Interviewer: The target is a stress-response A/B barrel domain-containing protein from Mycosphaerellales: MPIQRSTCFKLKSPEDAQNMIDAYKTVEQTQQRVSVPLQRAETDSRTYTESEHSTQDGKPYILSVRAHRTLDDPRSQGYNFIANTTFANMEDVKYYDEHCEAHQKLKVFAKDKVAGPPLVLHVET

The starting minibinder is: NNDFLPDYSPRRAEEALVSFLVDFGRNFFRRHGRSPAARRRLARILLAMLRGNRRATRRALRRLAQ

Backbone model:
């Protein structure tokens, strides 16, 4: 069952929101899931070419990444930005949270733009 | 906000930020072209956006200019 995740932010300014939209486009372009890396003994790795290790490059796994500024509404409780990411399953959601380099880099980029913790919601679609 | 940021050392955080800014800039160029005007706009965006991250921003801009 596909999983849709909504991540809602309180961003500090309209400029931050625009930069976050562009950052999510960067995540969409660079996201990938890498298989569990092969464990190699250091002496054993000299028997293989480095290209064999690199043949385990990741594959895109996020089905959709869209990010938007929200319209004004007094019920929004200060949330002014939403990122909608779609995954094939909860295993991919766990990967996004625990291992995805693109997501980890996004968090560093976003550090000075968020005014509080995000609201994170998952639904089956 | 502290709850959002991964628990990185300062050096690891700088390396991650440089890597992301390079990816950000490459995506920006893909969408908007690489004209001198586009390059100046990207530089302005990155410098304005990253107070307190000037070293990482300069490193990323050098890589993007190559």
């Amino acid at each position: 069952m596909p999983i849709q995740r909504s991540t809602c932010f309180k961003l500090k300014s309209p400029e931050d929101a625009q930069n976050m939209i562009d950052a999510y486009k960067t995540v969409e372009q660079t996201q990938q899931r890498v298989s569990v890396p092969l464990q190699r003994a250091e002496t054993d790795s000299r028997t293989y070419t480095e290209s064999e290790h690199s043949t385990q490059d990741g594959k895109p796994y996020i089905l959709s990444v869209r990010a938007h500024r929200t319209l004004d509404d007094p019920r929004s409780q200060g949330y002014n930005f939403i990122a909608n990411t779609t995954f094939a399953n909860m295993e991919d959601v766990k990967y996004y949270d625990e291992h995805c380099e693109a997501h980890q880099k996004l968090k560093v980029f976003a550090k000075d733009k968020v005014a509080g913790p995000p609201l994170v919601l998952h639904v089956e679609t | 906000n502290n709850d959002f940021l991964p628990d990185y050392s300062p050096r690891r955080a700088e390396e991650a930020l440089v890597s992301f800014l390079v990816d950000f800039g490459r995506n920006f160029f893909r969408r908007h072209g690489r004209s001198p005007a586009a390059r100046r706009r990207l530089a302005r965006i990155l410098l304005a956006m990253l107070r307190g991250n000037r070293r990482a921003t300069r490193r990323a801009l050098r890589r993007l200019a190559q």

All structures and binding effects here are computed predictions, not measurements.

The first candidate is P6Y+F20G. The binder's loop residue Pro6 rests on target Lys107, and Phe20, in helix 1, contacts target Ala23, Thr26, Lys105, Leu106 and Phe109. Does it lose or gain affinity?

Designer: It loses a great deal of predicted affinity, and no reliable bound arrangement emerges. Glycine removes a well-connected ring and tends to loosen helices, though either substitution could contribute. The starting design remains the current lead.

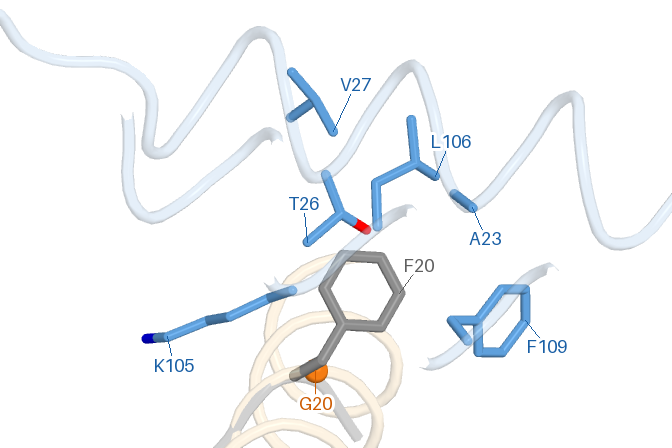
F20G laid onto the earlier pose, with the old side chain gray, the new residue orange, and target residues including Ala23, Lys105 and Phe109 blue. Only one of the repeated predictions is pictured each time, with dashes for its possible hydrogen bonds; a bond that most other predictions lack is treated as absent in the text.

Interviewer: Ile45, in binder helix 2, only grazes target Asn19. How does I45K affect the bound state?

Designer: The modelled bound state is greatly stabilised. Lys45 forms a salt bridge with target Asp22, probably putting an underused position to work. Binder Met49 also gains a backbone hydrogen bond to target Lys113, and binder Arg51 a salt bridge with target Asp16. This becomes the current lead.

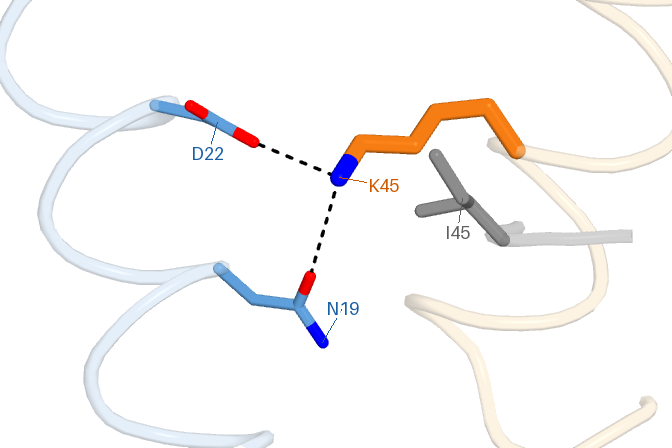
I45K beside target Asn19 and Asp22.

Interviewer: Binder Pro6 touches target Lys107, while Asp23, in helix 1, meets target Thr30 and forms a salt bridge with Lys105. What happens to affinity with P6Q+D23Y?

Designer: Predicted affinity falls sharply. Gln6 and Tyr23 still touch target Lys107 and Thr30 respectively, but the salt bridge disappears, and binder Phe20 loses target Leu106. The missing charge pair is a plausible cause, although this candidate doesn't isolate it.

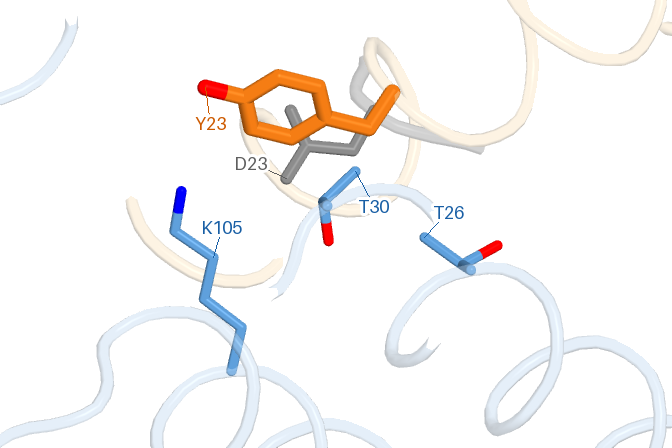
D23Y with target Thr26, Thr30 and Lys105.

Interviewer: Asn2, in the binder's opening loop, has no lasting target contact. Does N2R lose or gain affinity against the current lead?

Designer: It loses affinity in the prediction. Arg2 finds no steady partner either. Binder Pro6 picks up target Gln104 and binder Ala16 loses target Val108, but these shifts don't clearly explain the result.

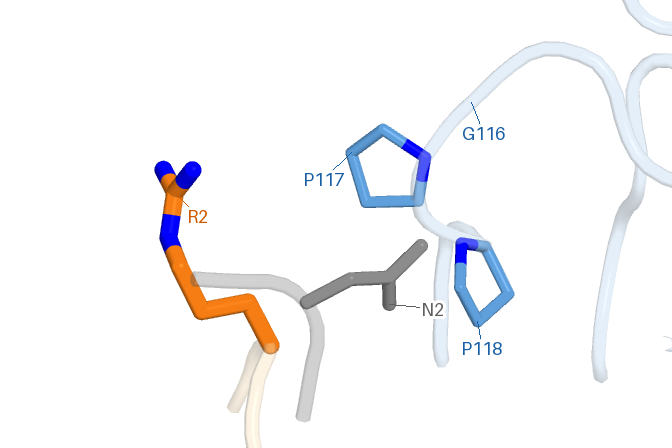
N2R with target Gly116, Pro117 and Pro118.

Interviewer: In binder helix 2, Met49 lies against target Asn19 and Phe109, with a backbone hydrogen bond to Lys113, and Leu50 also touches that phenylalanine. How would you characterise the bound state with M49H+L50V?

Designer: It is predicted to be destabilised. His49 keeps the backbone bond, touches target Glu15 and hydrogen-bonds to Asn19, but leaves Phe109, which Val50 hardly reaches. Reduced nonpolar cover of that ring from helix 2 may outweigh the new bond.

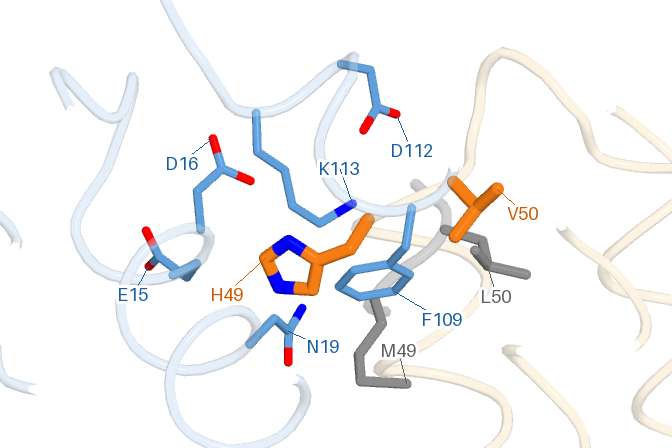
M49H+L50V with target Glu15, Asn19, Phe109 and Lys113.

Interviewer: Ser19, in binder helix 1, touches and hydrogen-bonds to target Lys105. What does S19P do to affinity?

Designer: Computed affinity falls steeply, and the binder can't be placed with confidence. Proline lacks both the hydroxyl and the backbone amide hydrogen, so it probably costs the bond and distorts the helix.

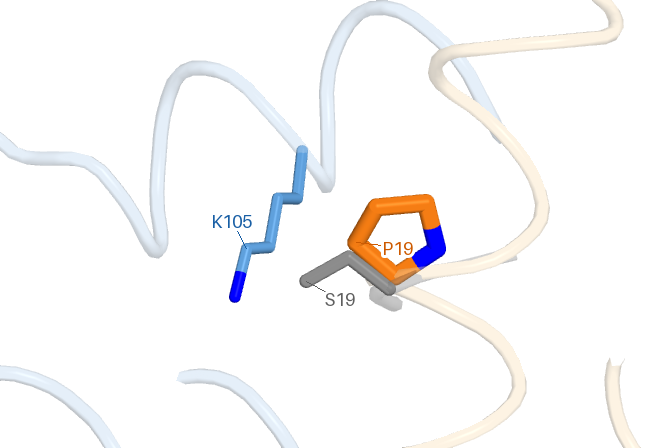
S19P with target Lys105.

Interviewer: F20P replaces the binder ring lying among target Ala23, Thr26, Lys105, Leu106 and Phe109. Is affinity lost or gained?

Designer: Much of the predicted affinity is lost, again without a dependable pose. Proline likely bends helix 1 while leaving the space between those target helices unfilled.

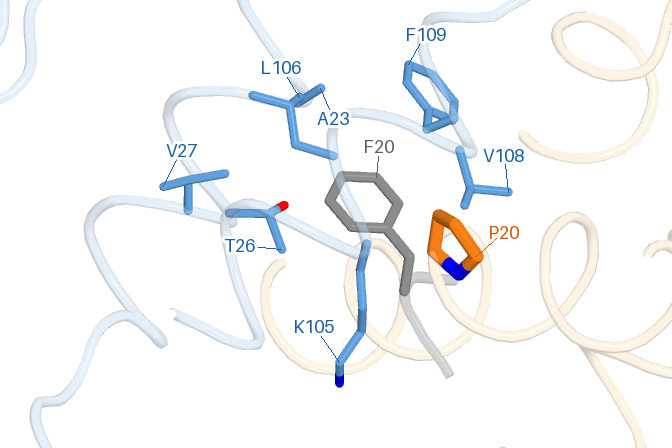
F20P laid onto the earlier pose, with target Ala23, Thr26, Lys105, Leu106 and Phe109.

Interviewer: In the binder's opening loop, Leu5 touches target Lys111 and Pro6 touches target Lys107. What is the impact of L5I+P6Y on the bound state?

Designer: The computed bound state is destabilised. Neither new residue holds a steady contact. Altered branching at position 5 or the loss of proline's rigidity may make the loop fit less well.

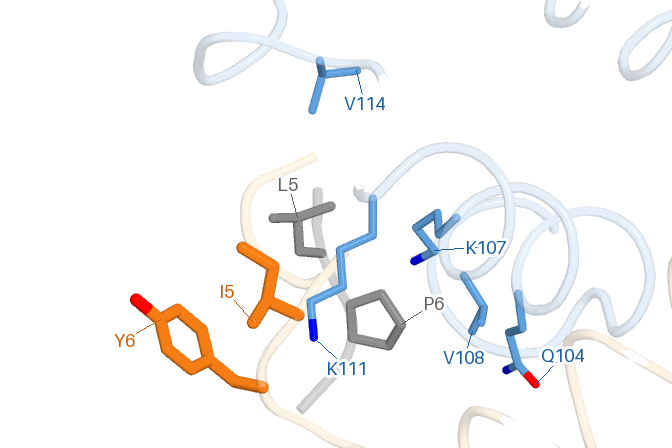
L5I+P6Y with target Gln104, Lys107, Val108 and Lys111.

Interviewer: Binder Phe4, in that loop, contacts target Phe9, Lys107, Ala110 and Pro118, while binder Phe20 occupies the patch around target Leu106. What happens to affinity with F4Q+F20Y?

Designer: Expected affinity falls a long way. Gln4 merely brushes target Lys107 and Pro118, and Tyr20 loses Leu106 while keeping its other partners. A hydroxyl may suit that largely nonpolar patch poorly, but the two effects aren't separated here.

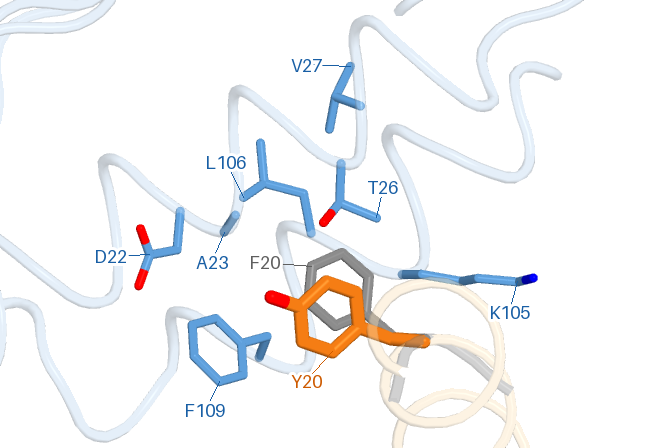
F20Y with target Ala23, Thr26, Lys105, Leu106 and Phe109.

Interviewer: Binder Met49 has its contacts with target Asn19 and Phe109 and its backbone bond to Lys113. Does M49W lose or gain affinity?

Designer: It loses heavily in the prediction. Trp49 hydrogen-bonds to target Asn19 and touches Asp22 and Phe109, but the backbone bond goes, and binder Arg31 approaches the like-charged target Lys25. The bulky ring probably shifts how the binder sits.

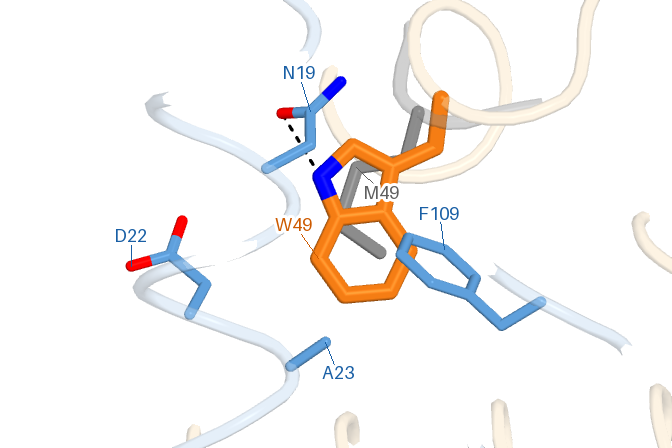
M49W with target Asn19, Asp22, Ala23 and Phe109.

Interviewer: F4D puts an acid where the binder's loop meets target Phe9, Lys107, Ala110 and Pro118. How does the bound state respond?

Designer: Its predicted stability is about the same. Asp4 trades the ring's contacts for a salt bridge with target Lys107, which seems to compensate. The current lead still carries only I45K.

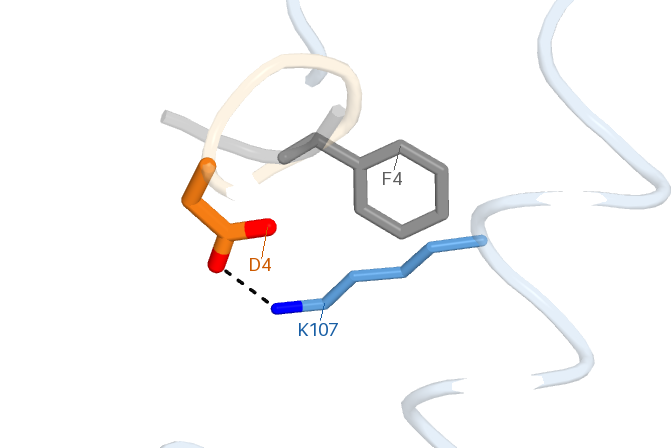
F4D beside target Lys107, with the old binder laid onto the new pose.

Interviewer: Binder Asp23 touches target Thr30 and pairs with Lys105. What happens to affinity when D23H is introduced?

Designer: Modelled affinity falls sharply. His23 contacts target Thr26, Gln29 and Thr30 and hydrogen-bonds to Gln29, yet the salt bridge is gone. As with tyrosine here, the likely lesson is that other contacts don't replace the negative charge.

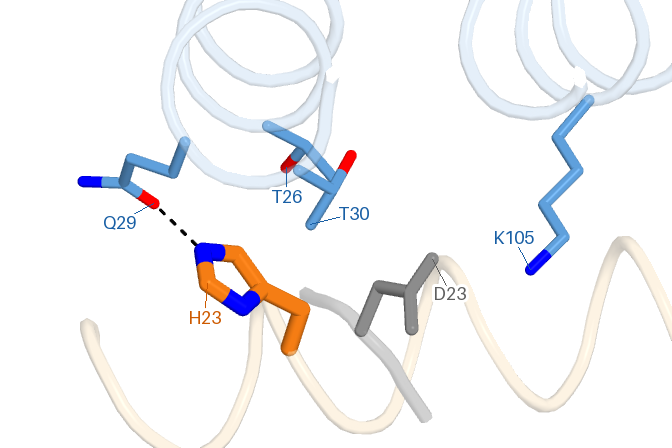
D23H with target Thr26, Gln29, Thr30 and Lys105.

Interviewer: Asn27, in binder helix 1, touches and hydrogen-bonds to target Gln29. Does N27I lose or gain affinity?

Designer: It gains predicted affinity. Ile27 gives up the hydrogen bond but lies against both Thr26 and Gln29 of the target. Their carbon atoms may favor a nonpolar neighbour, and isoleucine generally suits helices better than asparagine. N27I joins I45K in the current lead.

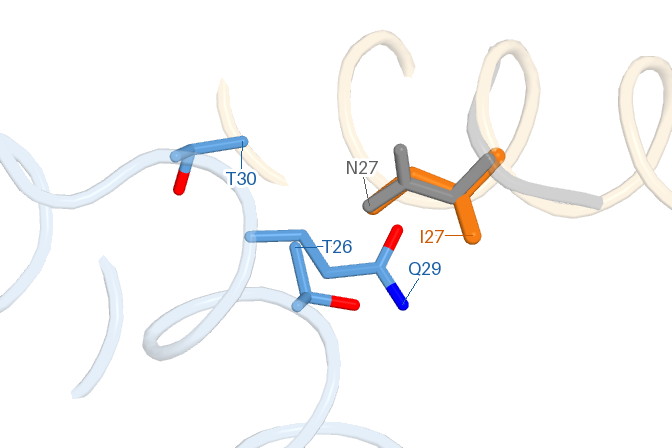
N27I with target Thr26, Gln29 and Thr30.

Interviewer: In binder helix 1, Leu21 skims target Phe109, and Ile27 now meets target Thr26 and Gln29. How does L21Y+I27W affect the bound state?

Designer: It is strongly destabilised in the model. Tyr21 reaches target Phe109, but binder Leu50 loses it, and Trp27 exchanges target Thr26 for Lys25 while keeping Gln29. Either larger ring may crowd the interface.

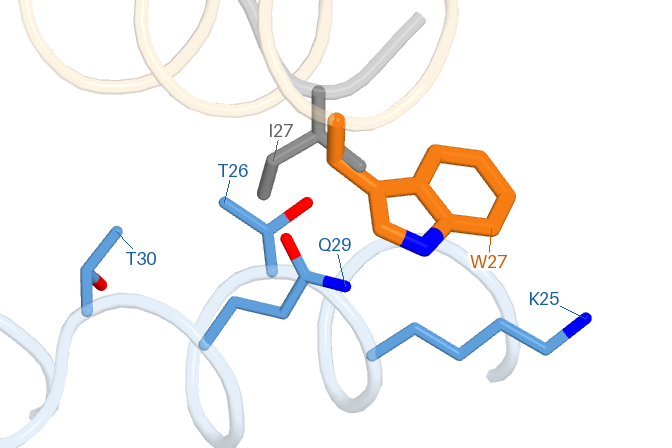
I27W with target Lys25, Thr26, Gln29 and Thr30.

Interviewer: On the same helix, Phe20 spans the target patch from Ala23 across to Phe109, and Phe24 touches target Asp22. What happens to affinity with F20M+F24Y?

Designer: Predicted affinity holds roughly steady, so neither is carried forward. Met20 keeps target Ala23, Lys105 and Phe109 but loses Thr26 and Leu106. Tyr24 stays on target Asp22, and the binder's opening loop rearranges its contacts. Methionine may supply enough nonpolar bulk to stand in for the ring.

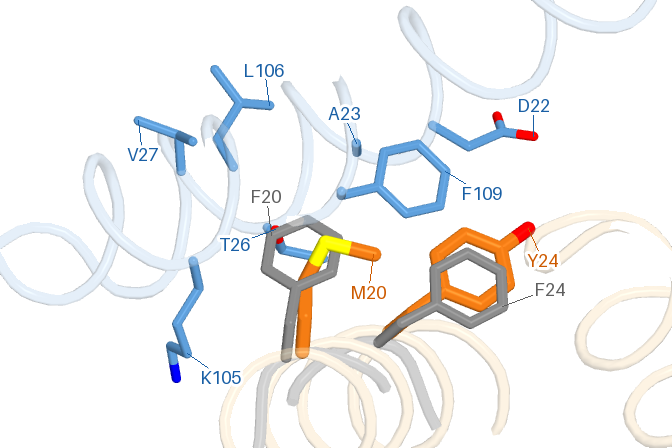
F20M+F24Y with target Asp22, Ala23, Lys105 and Phe109.

Interviewer: Ala48, in binder helix 2, scarcely reaches target Asn19. Arg51, in the following loop, forms salt bridges with target Asp16 and Asp112 and hydrogen-bonds to the latter's backbone. Does A48G+R51D lose or gain affinity?

Designer: Neither, to any clear degree, in the prediction. Gly48 remains marginal and Asp51 has no steady partner. Losing those salt bridges looks costly, so the contacts don't explain this tolerance. The current lead stays.

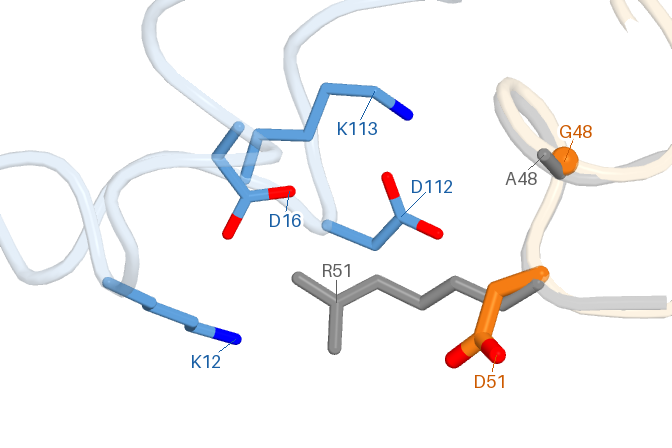
A48G+R51D with target Lys12, Asp16, Asp112 and Lys113.

Interviewer: Binder Ala48 has that faint contact with target Asn19, and binder Leu50 rests on target Phe109. How would you characterise the bound state with A48S+L50A?

Designer: It is predicted to be stabilised. Ser48 hydrogen-bonds to target Glu15 and Asn19, with a backbone bond to Asn19 too, while Ala50 only brushes target Asp112. Binder Phe20 gains target Val27, and the opening loop shifts. The new bonds plausibly help, though neither substitution is isolated. Both enter the current lead.

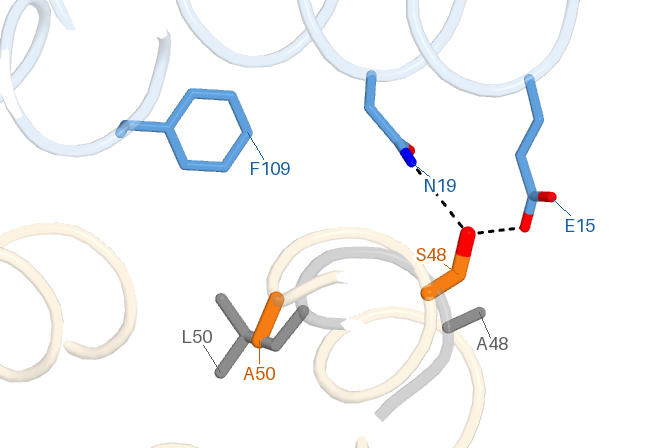
A48S+L50A with target Glu15, Asn19 and Phe109.

Interviewer: Binder Ala50 now makes little contact, just grazing target Asp112. What does A50H do to affinity?

Designer: Computed affinity falls. His50 contacts target Phe109 and Asp112, but binder Ser48 loses a hydrogen bond to target Asn19, Arg51 its bridge to target Asp16, and Leu5 its contact with target Lys107. Accommodating the ring may pull other residues out of position.

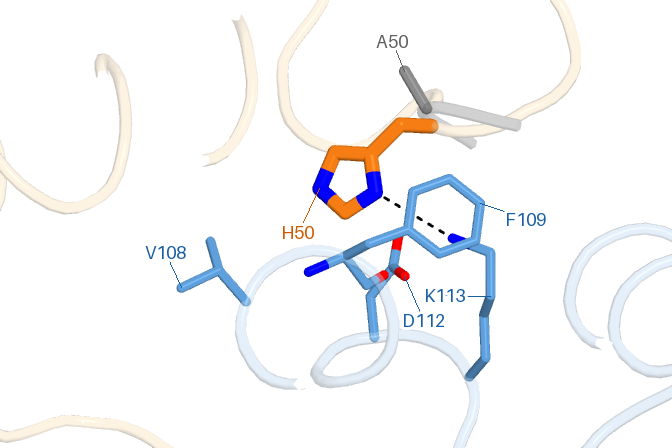
A50H with target Val108, Phe109, Asp112 and Lys113.

Interviewer: Phe24, in binder helix 1, now only skims target Asp22 and Thr26. Does F24Y alone lose or gain affinity?

Designer: Neither gain nor loss is clearly predicted. Tyr24 touches the same residues just as lightly, so its hydroxyl apparently adds little, and it isn't kept.

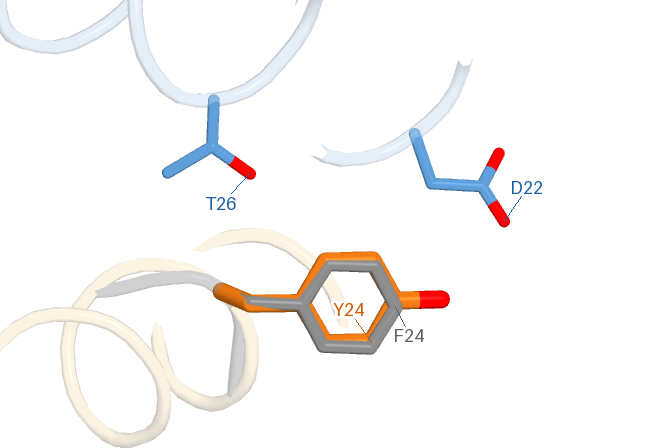
F24Y with target Asp22 and Thr26.

Interviewer: Which design comes out best overall?

Designer: The one carrying N27I+I45K+A48S+L50A, predicted to bind far better than the start, with a confidently modelled interface: NNDFLPDYSPRRAEEALVSFLVDFGRIFFRRHGRSPAARRRLARKLLSMARGNRRATRRALRRLAQ

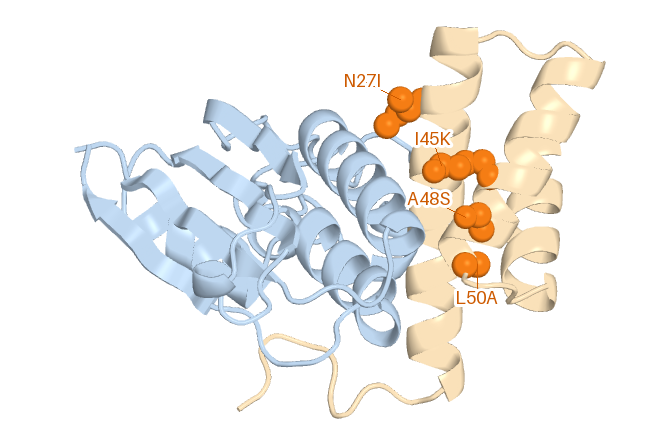
The final complex, with the target pale blue, the binder pale orange and side chains that differ from the start as orange spheres.

Interviewer: What does this target want from a binder?

Designer: On helix 1, the predictions favor a sizeable nonpolar residue at position 20, set among target Ala23, Leu106 and Phe109. Phenylalanine fits, and methionine appears tolerated. Beside it, they favor Ser19 and a negative Asp23 to hold target Lys105, and a medium-sized nonpolar residue such as Ile27 against target Thr26 and Gln29.

On helix 2, they favor a positive Lys45 opposite target Asp22, a flexible Met49 reaching target Asn19 and Phe109, and hydrogen-bonding Ser48 together with a small Ala50. Binder positions 4, 24 and 51 accept at least some change.

They argue against proline at binder positions 19 and 20, removing the charge at 23, tryptophan at 49 and histidine at 50. Glycine or tyrosine at 20, tryptophan at 27, histidine at 49 and replacements for Pro6 also look unfavorable, though that evidence comes only from paired substitutions.